Designing a nanobody against a DUF427 protein

The target is a DUF427 domain-containing protein from Alphaproteobacteria, and the sequence used here may be just one domain of it. The binder is a nanobody of 119 residues.

Target sequence: MTAQCLDKDIKISPIKGRAHVLFDGAEIASSTKAMQLDEPGSPLRIYFPREDIQPSILEETETRTHCPYKGEAWYCTIKTLTATGTDQVWYYPDPCPLVEPIRDMLAFWGDRIEVRLSEV

Starting nanobody: QVQLVESGGGLVQPGGSLRLSCAASGFTSSINDMYWVRQAPGKGPEWLSHMYGSGSSAKYTDSVKGRFTISRDNAKNTLYLQMNSLKPDDTAVYYCVAREAGPHELFYWGQGTQVTVSS

Folding the sequences together gives this model.
């Protein structure tokens, strides 16, 4: 069943400067085109264009979750030579209209994940 | 253990009123978003109303706007749905749903309470 899209005061804007993701101490993503998503009552999330992720470290999984504001999230596992981050990456391939600007963009969360912002 | 317990459902005639309650317990952090969702036989779930921002914001789907009122008592962790001007089409199982802030979209559902609107 296609889920409803509910309303919430979510704000999405381009980041200023550069966003980075470190996994297990190594940089796996770096972008000046990432989007900042500010959802009331939730931590700030940074969404990265897929092209800005290190190639071949992501493995699609069958995990799905549903957000009534954003739609169905699809997940990836991070696999590097030294560590695995199960389902620590998600994206919305068919997002709710409210969050269209983050379509297919990747967010990161979990153990050994660090998201940083820096000036260019 | 996280628990959501609904009460207040029952049989009512068209035009009548019911008030649903949902007692929430077992959360380790503040509950930010809470929802009422109904499911009629043979239909998908319909998300009717929700509150966020610790209960300061309330939203409604068009089918219930003006007839249903969501409210919340944060001291008791209790969500309410006042349902007025009930119609046969409102017949459904009504679920309380809570979203816990955390790594991702973690939702808890109550067991539901039956509402039947019939003459």
């Amino acid at each position: 069943m296609t889920a409803q899209c509910l309303d919430k005061d979510i704000k999405i804007s381009p980041i200023k400067g550069r966003a980075h993701v470190l996994f297990d101490g190594a940089e796996i993503a770096s972008s000046t085109k990432a989007m900042q998503l500010d959802e009331p009552g939730s931590p700030l999330r940074i969404y990265f264009p897929r092209e800005d992720i290190q190639p071949s470290i992501l493995e699609e999984t069958e995990t799905r979750t549903h957000c009534p504001y954003k739609g169905e999230a699809w997940y990836c596992t991070i696999k590097t030579l030294t560590a695995t981050g199960t389902d620590q990456v998600w994206y919305y391939p068919d997002p709710c209209p409210l969050v269209e600007p983050i379509r297919d963009m990747l967010a990161f969360w979990g153990d050994r994940i660090e998201v940083r912002l820096s000036e260019v | 253990q996280v628990q959501l317990v609904e009460s207040g459902g029952g049989l009512v005639q068209p035009g009548g009123s019911l008030r649903l309650s949902c007692a929430a317990s077992g959360f380790t952090s503040s509950i930010n978003d809470m929802y009422w969702v109904r499911q009629a036989p043979g239909k998908g779930p319909e998300w009717l109303s929700h509150m966020y921002g610790s209960g300061s914001s309330a939203k409604y789907t068009d089918s219930v706007k003006g007839r249903f009122t969501i409210s919340r008592d944060n001291a008791k962790n209790t969500l309410y749905l006042q349902m007025n001007s009930l119609k046969p089409d409102d017949t459904a199982v009504y679920y309380c749903v809570a979203r816990e802030a955390g790594p991702h979209e973690l939702f808890y559902w109550g067991q539901g309470t039956q509402v039947t609107v019939s003459s």

Numbering runs sequentially along each chain, without an antibody scheme. All structures and binding changes here come from computation, and none has been observed experimentally.

The site spans loops and strands. The binder's CDR1 and CDR2 meet the target's L6 to D9, P40, G41, P68 and Y69, while CDR3, which includes positions 99 to 107, reaches toward the target's E39, K70, Y75 and W109. Every edit is in the binder, and each variant is built on and compared with the best design so far, the incumbent.

We begin with Y52->K, G102->E, P103->I and F107->V. Y52 in CDR2 hydrogen-bonds to target D9 and lies against K8 and P40. In CDR3, G102 grazes target R45, while P103 and F107 rest on target W109 and P68. This variant is thought to leave the binder far less able to bind. No reliable pose emerges, so no single edit can be blamed, though lysine beside target K8 could be repelled.

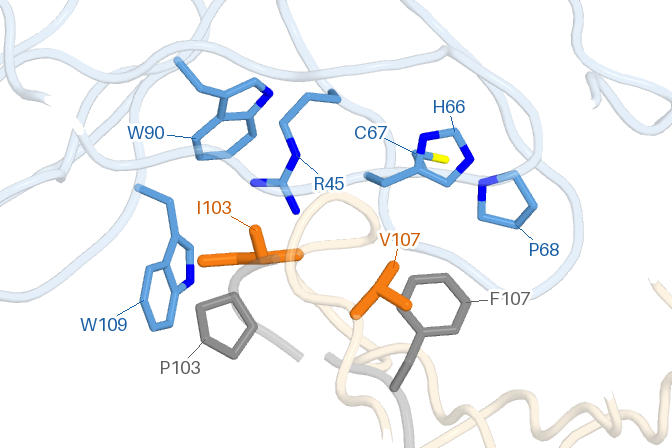
P103->I and F107->V near target P68, W90 and W109, with old side chains gray, new ones orange and target residues blue. Dashes in these pictures mark polar contacts in a single prediction; only those that persist from model to model count as bonds in the text.

Next, G102->Y alone replaces the glycine that grazes target R45. If this edit is made, binding is likely to be better. The tyrosine lies against target W109, probably burying aromatic surface that glycine cannot reach. This variant becomes the incumbent.

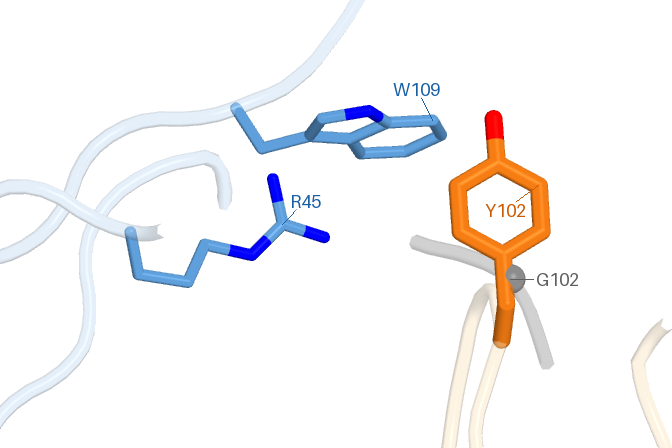
G102->Y beside target R45 and W109.

Now take N32->R, R99->D, Y102->G and H104->P. N32 in CDR1 brushes target P40 and G41, H104 brushes target T65 and Y75, and Y102 covers target W109. R99 forms a salt bridge with target E39 and touches P68 and Y69, but sits near the positive K8 and K70. Against the target, this variant is predicted to perform far worse than the incumbent. Its pose is uncertain, although we know it undoes the previous edit, and proline may distort the loop.

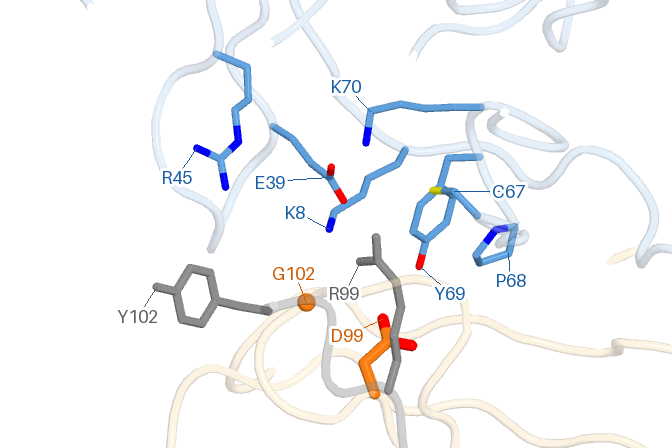
R99->D and Y102->G, laid onto the earlier design's pose, near target E39, R45 and K70.

In the pair A101->Y and E105->N, the alanine just reaches target S42 and the glutamate lies along target T65, H66 and C67. Basically, the pair pushes predicted binding downward. Y101 hydrogen-bonds to target K8 and the P40 backbone, but N105 only skims H66. The lost packing may outweigh the new bonds.

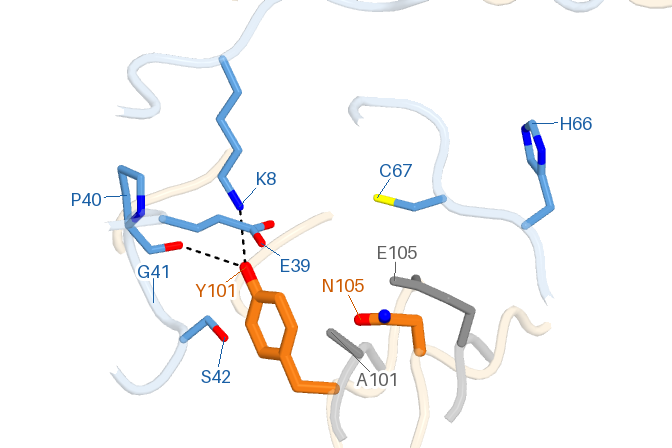
A101->Y and E105->N with target K8, P40, S42 and H66.

The next variant combines A101->Y and E105->N with H104->F, replacing the histidine that brushes target T65 and Y75. It is thought to leave the binder less able to bind. F104 settles on target Y75 and W109, and Y101 again bonds to K8, but N105 remains loosely engaged. The added aromatic contact apparently does not compensate.

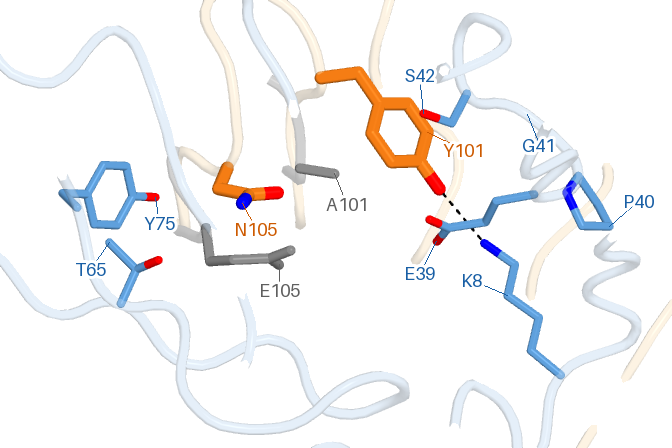
E105->N and A101->Y near target K8, G41, S42 and T65.

Consider D33->E, Y35->R, R99->W and Y102->N. In CDR1, D33 pairs with target K8, Y35 touches target L6 and P68, and both hydrogen-bond to target Y69. R99 pairs with target E39, and Y102 covers target W109. With these edits, binding is likely to be much poorer. The variant cannot be placed with confidence, but arginine seems ill suited to the largely nonpolar spot that Y35 fills.

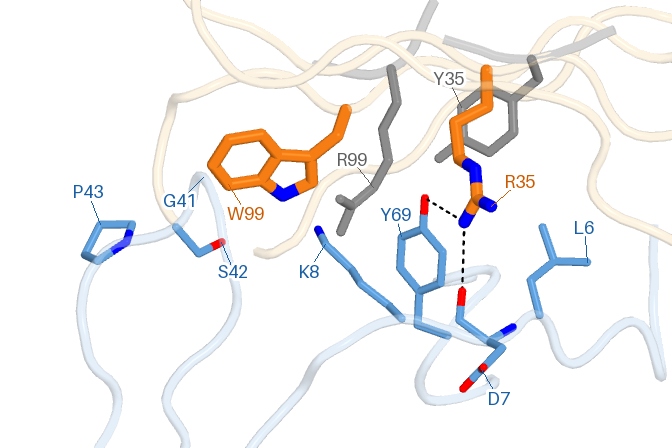
R99->W and Y35->R near target L6, K8 and Y69.

R99->Y with E105->N changes the partner of target E39 and the residue lying along target T65 to C67. The modelled variant performs far worse than the incumbent. Y99 touches target P68 and bonds to the H66 backbone, N105 packs only against T65, and the binder's P103 leaves target W109. Losing the salt bridge while loosening the loop is a plausible cause.

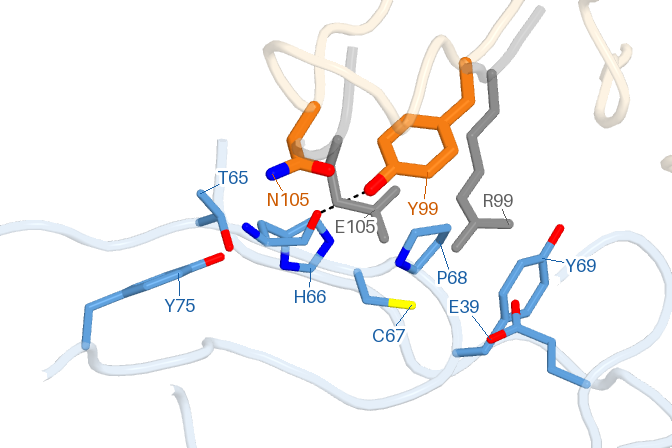
R99->Y and E105->N with target E39, T65, H66 and P68.

Now come R99->L, Y102->D, H104->F and E105->N. The old residues meet target E39, W109, Y75 and T65 to C67, respectively, the histidine only lightly. Together, these edits push predicted binding upward. L99 touches target P68 with no positive charge to oppose K8 and K70. D102 pairs with target R45, F104 covers target T65, Y75, D87 and W109, and N105 now hydrogen-bonds to target T65. The binder's P103 also gains target W90 and a backbone bond to Y75. The loop seems to fit better as a whole, and all four edits carry forward.

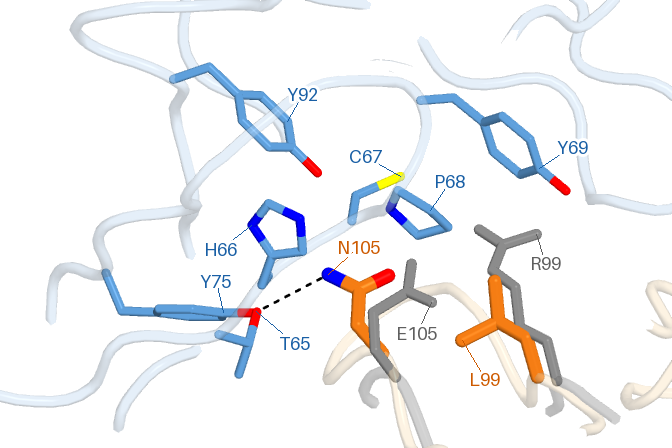
E105->N and R99->L beside target T65, H66, C67 and P68.

L99->R, D102->T and N105->D alter the contact with target P68, the salt bridge to R45 and the hydrogen bond to T65. This variant is thought to be less able to bind. R99 regains target E39 along with its positive neighbors, T102 and D105 hardly reach the target, and P103 loses its recent gains. One restored salt bridge probably cannot repay these losses.

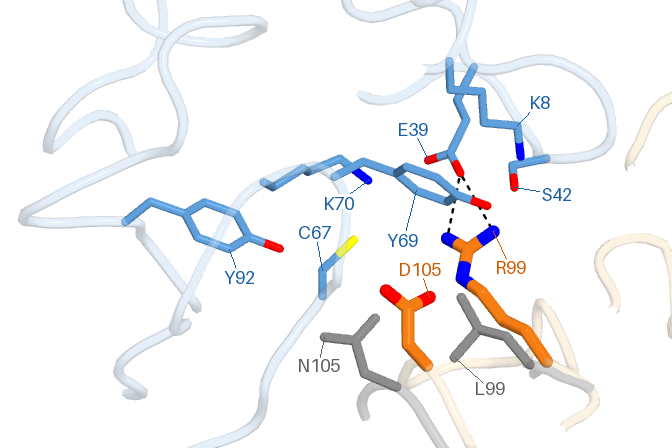
N105->D and L99->R near target K8, E39, C67 and K70.

Take instead L99->Y, D102->E and F107->Q, where both L99 and F107 touch target P68 and D102 pairs with target R45. If these edits are made, binding is likely to be better. Y99 spreads over target C67, P68 and Y69. E102 reaches target K70 for a salt bridge, hydrogen-bonds to Y92 and holds R45 through its backbone. N105 also bonds to target Y92, while Q107 makes little contact and F104 loses much of its packing. The richer polar network may explain the gain, and this is the new incumbent. Notice that Y99 appeared earlier in a losing variant, so its value may depend on its neighbors.

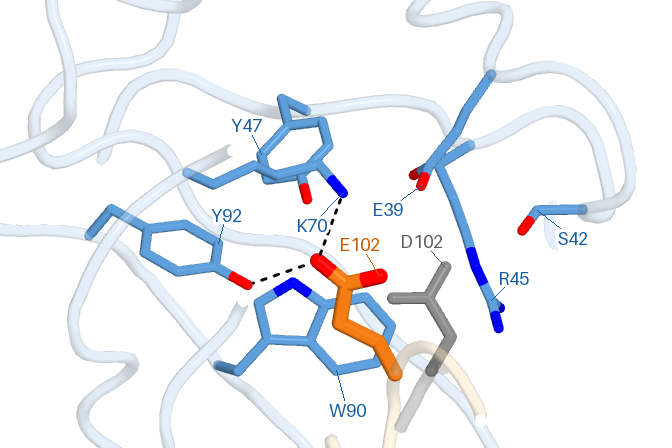
D102->E among target R45, K70, W90 and Y92.

Y99->R, A101->P and E102->P replace the ring over target C67 to Y69, the alanine near S42 and the partner of K70. Against the target, the variant is predicted to perform far worse. No dependable pose is found. Three consecutive prolines, counting P103, could force a different loop shape.

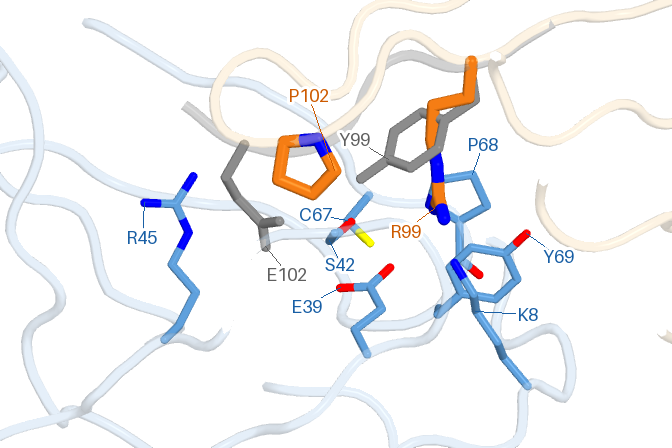
E102->P and Y99->R, laid onto the earlier design's pose, near target R45, P68 and Y69.

We turn to Y35->F, Y52->F, K59->S and P103->A. The tyrosines hydrogen-bond to target Y69 and D9, respectively, K59 in CDR2 pairs with target D7 and D9, and P103 rests on target W90 and W109. Basically, this set pushes predicted binding sharply downward. The pose is unresolved, but removing hydroxyls, a charge and a proline ring together may strip away too many anchors.

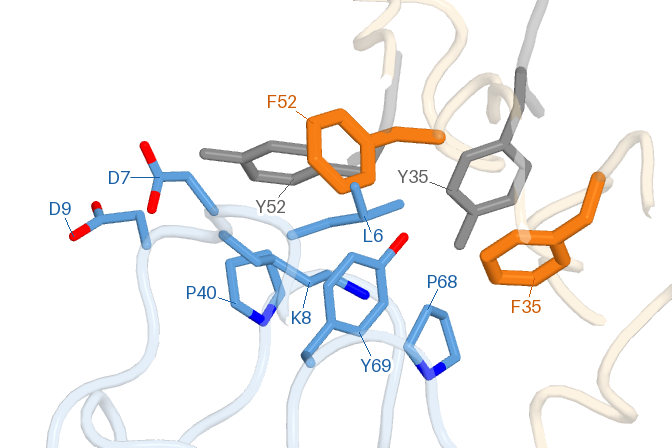
Y52->F and Y35->F near target D9, P40 and Y69.

A101->Y and L106->R change an alanine that skims target S42 and a leucine with no lasting target contact. The variant is thought to leave the binder better able to bind. Y101 now lies on target S42 and P43, unlike its earlier placement toward K8, while R106 stays clear. The new packing is the visible explanation, though arginine could act indirectly. Both edits are kept.

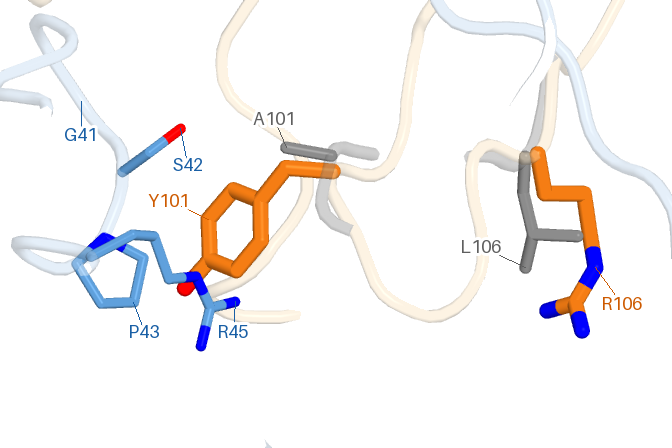
A101->Y and L106->R with target G41, S42 and P43.

Next are Y101->W, E102->D and N105->L. Y101 covers target S42 and P43, E102 bonds to target K70 and Y92, and N105 bonds to target T65 and Y92. With these edits, binding is likely to be much poorer. W101 keeps only target P43, D102 trades K70 for R45, and L105 touches only C67. Losing the bonds around target Y92 is a likely contributor.

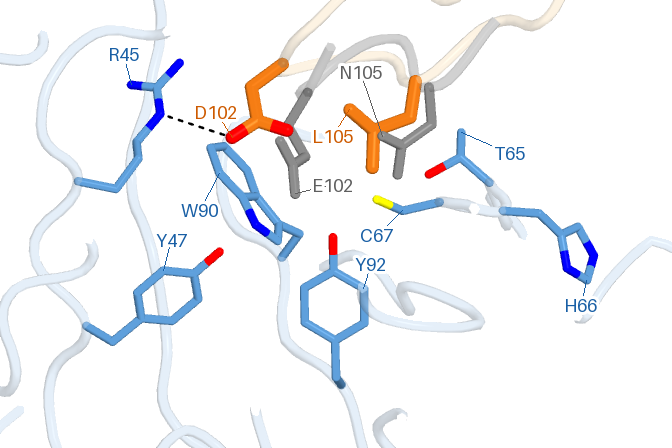
N105->L and E102->D near target R45, C67 and Y92.

Y101->S, E102->D and N105->D address the same contacts with target S42, P43, K70, T65 and Y92. This variant is computed to perform far worse than the incumbent. S101 hydrogen-bonds to target S42 but gives up P43, and D102 again pairs with R45. D105 keeps its packing without the hydrogen bonds, perhaps because a carboxylate cannot donate them as an amide can.

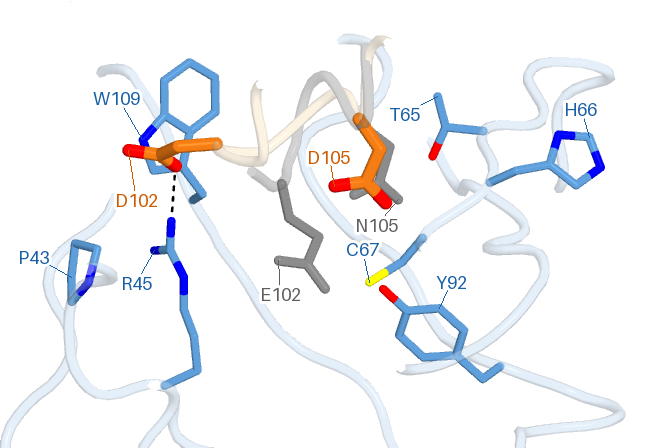
E102->D and N105->D near target R45, T65 and Y92.

Now consider G55->S, Y99->K, E102->G and N105->D. G55 in CDR2 has no stable target contact, Y99 covers target C67 to Y69, and E102 and N105 both bond to target Y92. The combination pushes predicted binding far downward. Without a trustworthy pose, we can only suspect the loss of the ring and the polar network.

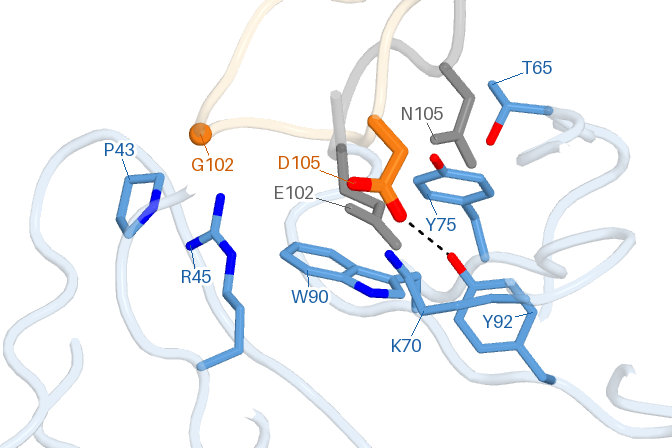
N105->D and E102->G near target T65, K70 and Y92.

N105->L alone replaces the amide that bonds to target T65 and Y92 and lies along T65 to C67. This variant is thought to be far less able to bind. The similarly sized leucine keeps that packing but makes neither hydrogen bond. The binder's Y35 also slips off target P68, and Y99 off target Y69. This single edit suggests that the hydrogen bonds help seat the interface.

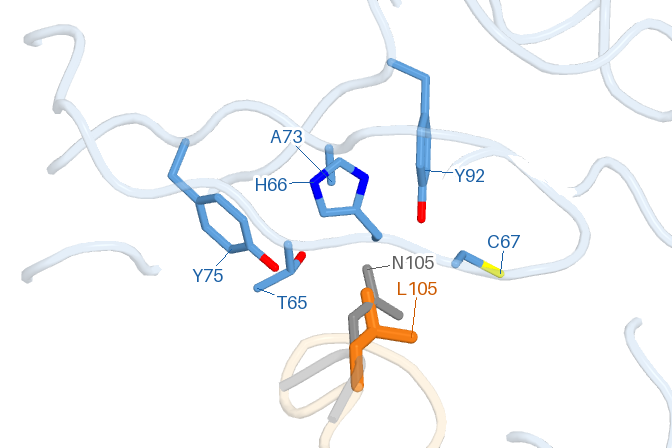
N105->L beside target T65, H66, C67 and Y92.

The best design overall carries R99->Y, A101->Y, G102->E, H104->F, E105->N, L106->R and F107->Q, all in CDR3. Its predicted binding is far better than the starting design's, and its interface is modelled with confidence.

Final nanobody: QVQLVESGGGLVQPGGSLRLSCAASGFTSSINDMYWVRQAPGKGPEWLSHMYGSGSSAKYTDSVKGRFTISRDNAKNTLYLQMNSLKPDDTAVYYCVAYEYEPFNRQYWGQGTQVTVSS

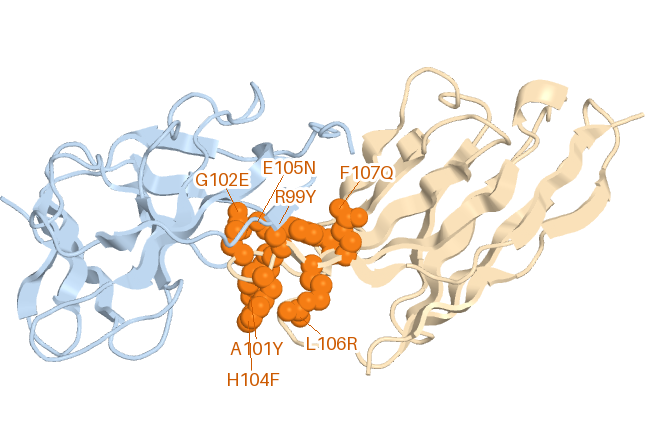
The whole final complex, with the target pale blue, the binder pale orange and side chains that differ from the start as orange spheres.

What does this target want? The predictions favor keeping the binder's D33 against target K8, Y35 and H50 against target L6 and Y69, and Y52 and K59 against the acidic D7 to D9 stretch. These were changed only in groups or left untested, so their individual worth is uncertain.

In CDR3, the predictions favor tyrosines at 99 and 101 over the target's C67 to Y69 and S42 to P43, a glutamate at 102 long enough to reach target K70 and Y92, and proline at 103 against target W90 and W109. The most direct evidence is for asparagine at 105, when the loop lets it hydrogen-bond to target T65 and Y92. Positions 104, 106 and 107 show no clear requirement. The predictions argue against leucine at 105 and, less directly, against aspartate there, added prolines in CDR3, or a return to positive charge at 99, near target K8 and K70.